# Editing a nanobody against a Colletotrichum hemerythrin-like protein

The target was a hemerythrin-like domain-containing protein from Colletotrichum.

Target sequence: MSGQKPWANVPFELISSTRAGSKKGVKTAGANSMAEEMTIIHNLIIRILNTIYLQCINVEKSPKDVQDFVSYAIEWARMVQEHHHTEEETVFPSIEKMAGVPGLMQANVAQHEAFHDGLHAYMGYLEKVQKGEEAYSGERLKGIIDSFMPILRQHLSDEIDTLVKLGDYDCDWETWFKKLQKELLAKADDPNLKFVFHEA

Starting nanobody, numbered sequentially along the chain: QVQLQESGGGLVQAGGSLRLSCAASGSTSDISRMGWYRQAPGKLRELVAAILRNGSIFYADSVKGRFTISRDNAKNTVYLQMNSLKAEDTAVYYCNAFSSSEDDIDLYWGQGTQVTVSS

All structures and effects on binding described here came from computation, not experiment.

## 1. S32R

S32R, in CDR1, was predicted to be harmless, with no clear gain. The serine had hydrogen-bonded to the target's D117, and arginine lay against the same aspartate in a salt bridge. Trading one polar contact for another apparently changed little, and S32 was retained.

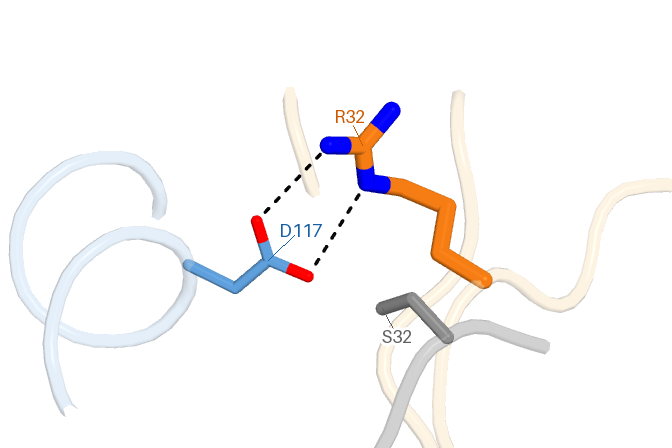
S32R beside target D117, with the old side chain gray, the new one orange and target residues blue. These views use one predicted model apiece and draw its polar contacts as dashes; only those that persist from model to model count as bonds in the text.

## 2. L107Y

The CDR3 edit L107Y was predicted to be harmful and was dropped. Leucine had rested against target I144 and S147. Tyrosine kept I144, reached G143 and hydrogen-bonded to the backbone of R140, but left S147. Binder R33 gained target I151, while binder W109 lost G143. The ring may have been too bulky to sit beside that tryptophan.

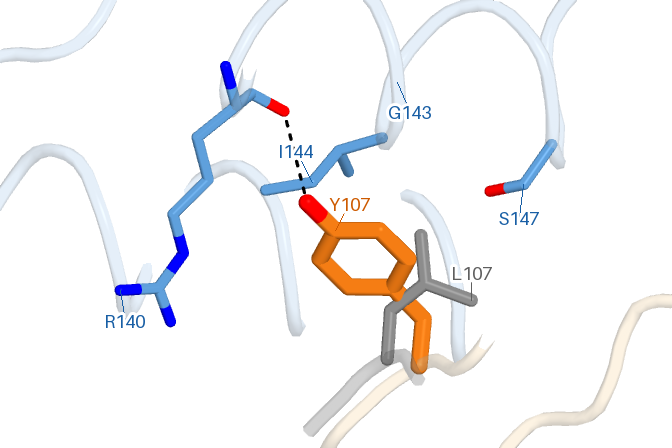
L107Y with target R140, G143, I144 and S147.

## 3. I105L

I105L, also in CDR3, was predicted to be harmful, so isoleucine stayed. Both side chains touched target D117 and H120, and the contacts did not explain the difference.

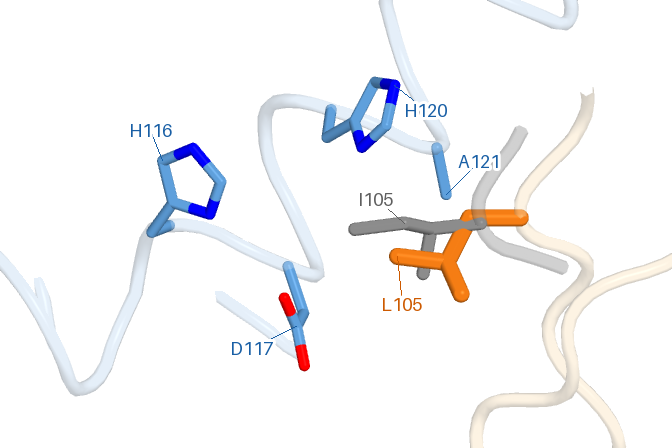
I105L with target H116, D117, H120 and A121.

## 4. S32Y

S32Y was discarded after it was predicted to be very harmful. Tyrosine preserved the hydrogen bond to target D117 and also pressed against that residue, while binder I105 shifted from D117 to target A121. The rigid ring may have crowded a spot that tolerated both small serine and flexible arginine.

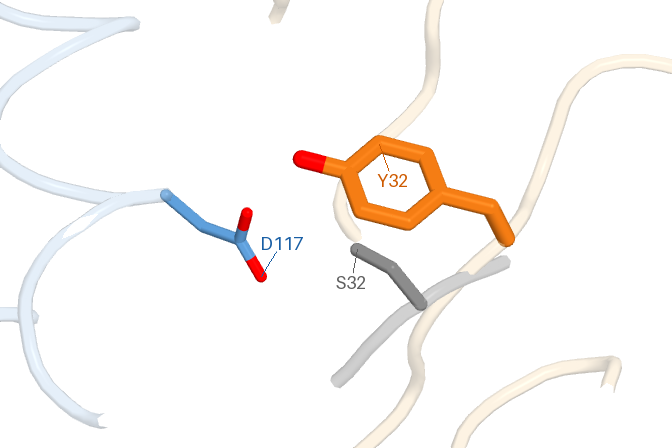
S32Y with target D117.

## 5. S100K

S100K, in CDR3, was predicted to be helpful. Serine had made no lasting contact with the target, whereas the longer, positively charged lysine formed a salt bridge with target D117. The gain probably came from adding this charge pair without giving up an existing contact. This mutant became the best design so far.

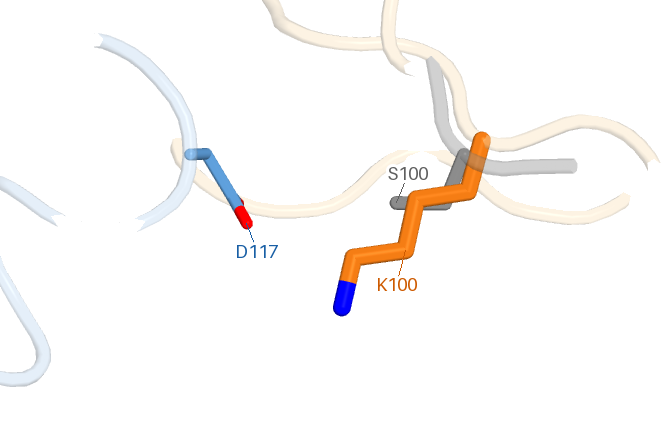
S100K with target D117.

## 6. D104E/L107V

Together, the CDR3 edits D104E/L107V were predicted to be harmful, and the mutant was set aside. Glutamate maintained the aspartate's salt bridge with target K128, while valine held target I144 but lost S147. Binder R45 gained a salt bridge with target D146, and contact with target A121 passed from binder F98 to I105. Neither edit could be blamed individually.

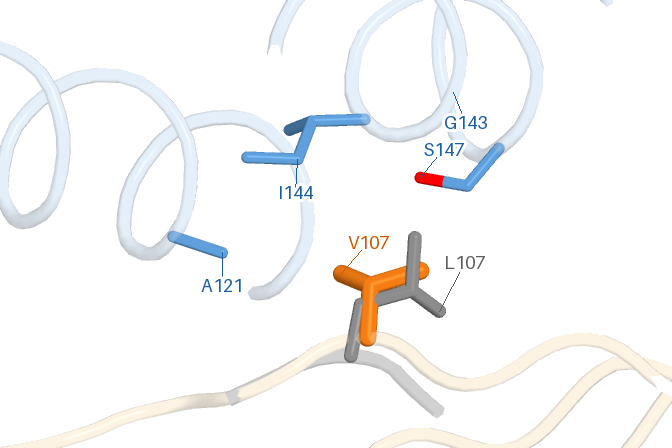
L107V with target A121, G143, I144 and S147.

## 7. F98I

Against the best design so far, the CDR3 edit F98I was predicted to be very harmful. Phenylalanine had spread across target D117, G118, A121 and S147, but isoleucine reached only D117. Binder I105 also moved from D117 to A121. Removing the broad ring probably left this surface poorly filled, and the mutant was not kept.

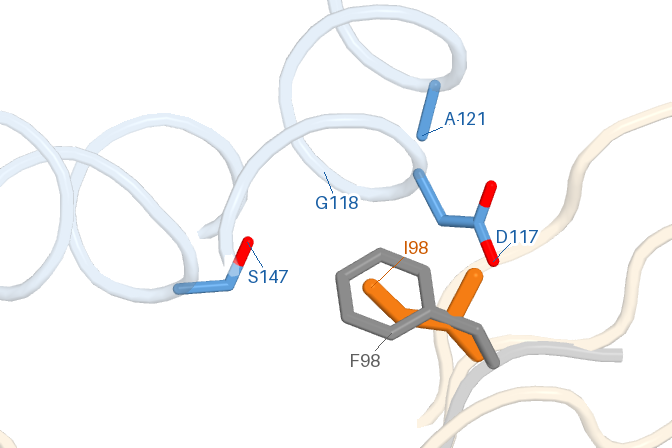
F98I with target D117, G118, A121 and S147.

## 8. F98I/L107V

The pair F98I/L107V was predicted to be helpful and joined K100 in the best design so far. I98 again touched only target D117, while V107 preserved the leucine's contacts with target I144 and S147. In the binder's framework, L44 gained target F12, R45 formed a salt bridge with target D146, and D61 hydrogen-bonded to target Q154, although L47 lost target P150.

This mutant differed from the previous one only by L107V, so valine reversed the predicted effect of I98. Yet it had given no benefit alongside F98 and E104. One interpretation is that the two smaller side chains together let the nanobody settle differently against the target's helices.

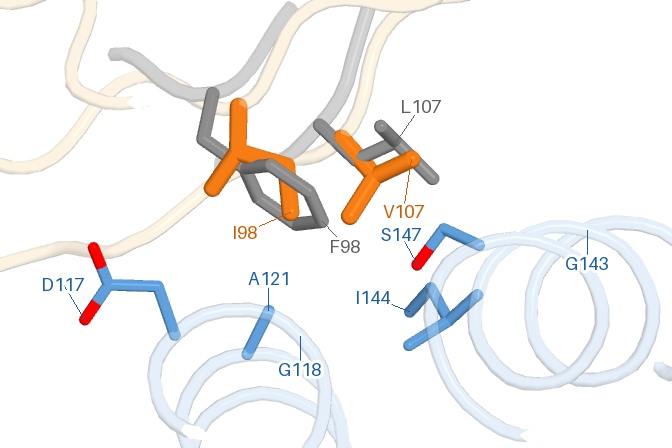
F98I/L107V with target D117, G118, A121, G143, I144 and S147.

## 9. S32K/K100R

S32K/K100R was predicted to be harmful, and neither edit was carried forward. The S32 hydrogen bond and K100 salt bridge to target D117 both disappeared. K32 only grazed that aspartate, and R100 only brushed it and target H120. Binder N54 gained a hydrogen bond to target E113, apparently too little to compensate. Placing positive charges near an acid did not guarantee a salt bridge.

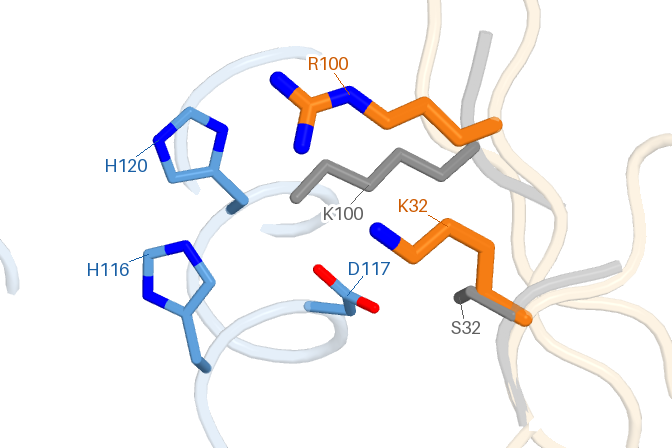
S32K/K100R with target H116, D117 and H120.

## 10. V107I

Lengthening the valine with V107I was predicted to be harmful. Isoleucine kept target I144 and S147 and added A121, and the backbone of binder Y59 hydrogen-bonded to target Q154. These added contacts did not account for the decline, though the extra bulk may have disturbed the fit alongside binder I98. V107 remained.

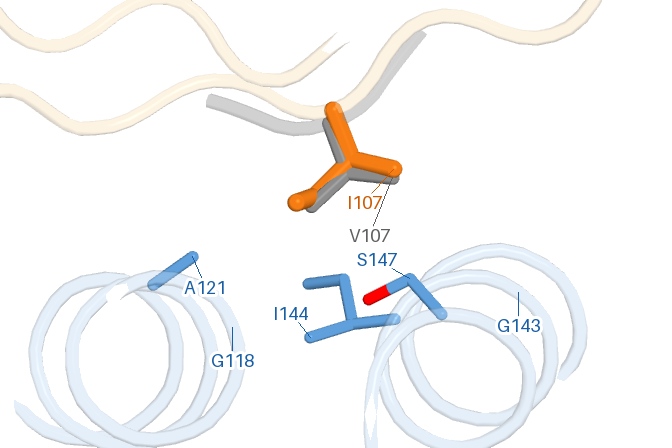
V107I with target G118, A121, G143, I144 and S147.

## 11. S101E

S101E, in CDR3, was predicted to be harmless. Neither serine nor glutamate made a persistent contact with the target, which probably explained why the new charge mattered so little. With no clear advantage, the edit was left out.

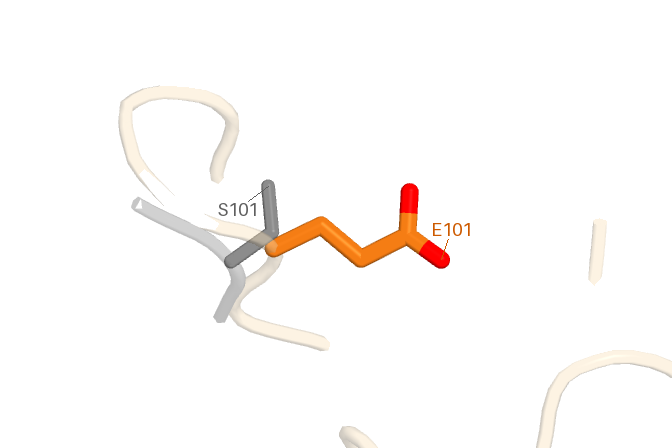
S101E, with no target residue close enough to be drawn.

## 12. S32Y/I98L

The combination S32Y/I98L was predicted to be very harmful and was rejected. Y32 leaned against target D117 without the serine's hydrogen bond, while L98 touched D117 much as isoleucine had. Binder K100 lost its salt bridge to that aspartate, and binder L52 lost target E113. The result was consistent with the earlier tyrosine mutant at position 32, but the leucine's share could not be separated.

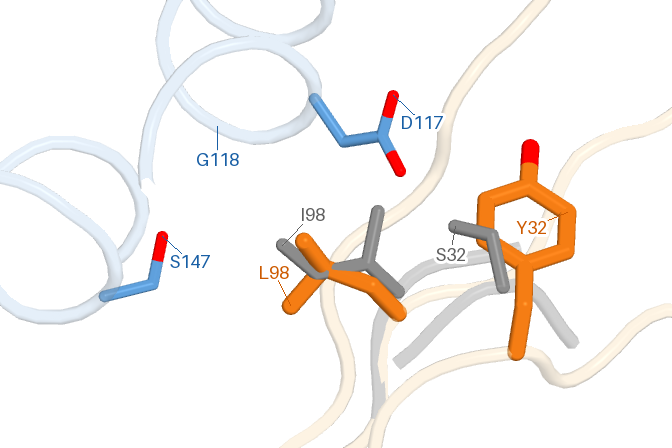
S32Y/I98L with target D117, G118 and S147.

## 13. S32E/N96P

S32E/N96P was also predicted to be very harmful, leaving the best design so far unchanged. Glutamate replaced the serine's hydrogen bond with a negative charge close to target D117, and binder K100 lost its salt bridge there. At the base of CDR3, N96 had lightly touched target S147, whereas proline made no stable contact. Binder Y37 gained target P150, and binder W109 lost contact with the side of target G143. Charge repulsion and proline's constraint on the backbone were both plausible causes.

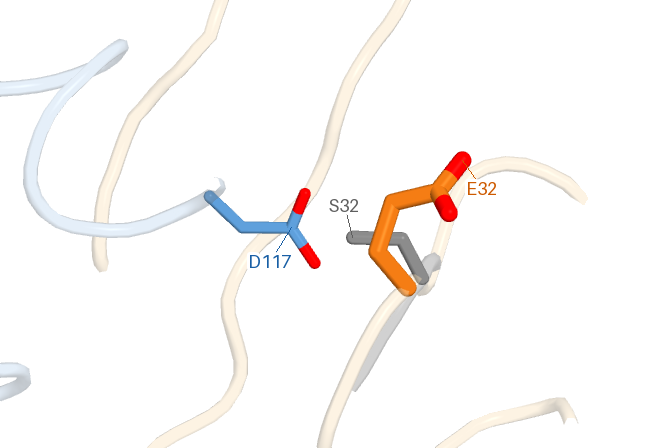
S32E with target D117.

## 14. N96F

On its own, N96F was predicted to be very harmful, and asparagine was retained. The mutant could not be placed reliably on the target, so its contacts were unknown. Although N96 had only skimmed target S147, there may have been no room for an aromatic ring in its place.

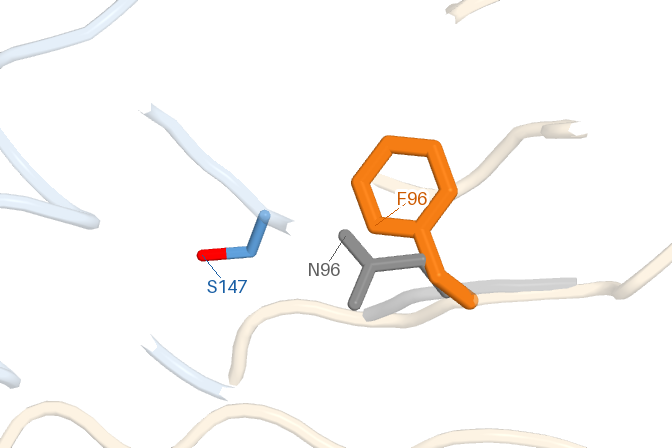
N96F with target S147.

## 15. I98Q

I98Q was predicted to be very harmful and was not adopted. Isoleucine had lain against target D117, but the glutamine mutant yielded no trustworthy model of the complex. A polar amide may have been a poor substitute where the better designs had placed a nonpolar side chain.

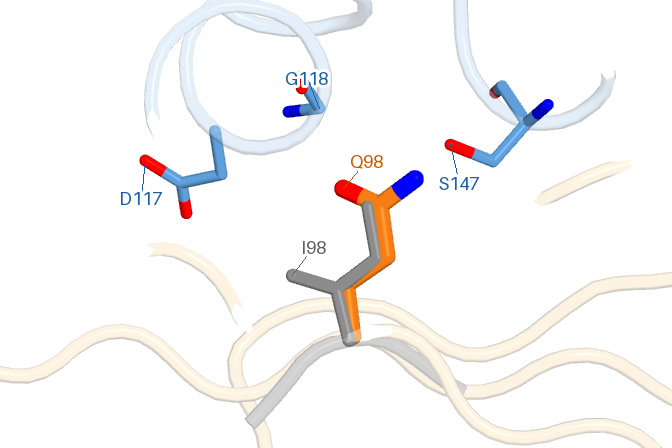
I98Q laid onto the earlier design's pose, with target D117, G118 and S147.

## The resulting design

The best design overall was the eighth mutant, carrying F98I/S100K/L107V. It was predicted to bind far better than the starting nanobody, and its interface was modelled with confidence.

Final sequence: QVQLQESGGGLVQAGGSLRLSCAASGSTSDISRMGWYRQAPGKLRELVAAILRNGSIFYADSVKGRFTISRDNAKNTVYLQMNSLKAEDTAVYYCNAISKSEDDIDVYWGQGTQVTVSS

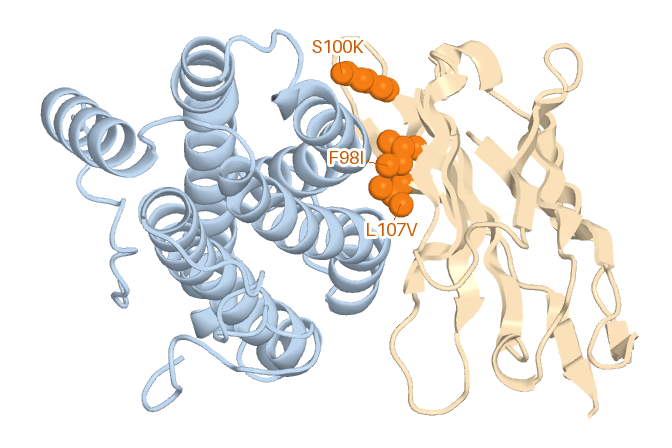
The final complex, with the target pale blue, the binder pale orange and the side chains changed by F98I/S100K/L107V shown as orange spheres.

## What the target wants from a binder

The predictions favored surrounding target D117 with a hydrogen bond from a small serine at binder position 32, a salt bridge from lysine at 100, and a nonpolar side chain at 98. Nearby, isoleucine was preferred to leucine at binder position 105, ending up against target H120 and A121. Target I144 and S147 suited a compact hydrophobic residue at 107. Valine there and isoleucine at 98 were favored as a pair, so these positions were best judged together.

Salt bridges joined binder D104, D106 and R45 to target K128, R140 and D146, respectively. Binder R33, Y37 and W109 hydrogen-bonded to the target's backbone, while L44, L47, L52 and F58 supplied hydrophobic contact. Most of these positions were never varied, so their ideal side chains remained unknown.

The predictions argued against aromatic rings at binder positions 32, 96 and 107, glutamine at 98, and enlarging V107 beside I98. Less certainly, because the evidence came from paired edits, they disfavored an acid next to target D117, proline at 96, and changes that broke the K100 salt bridge.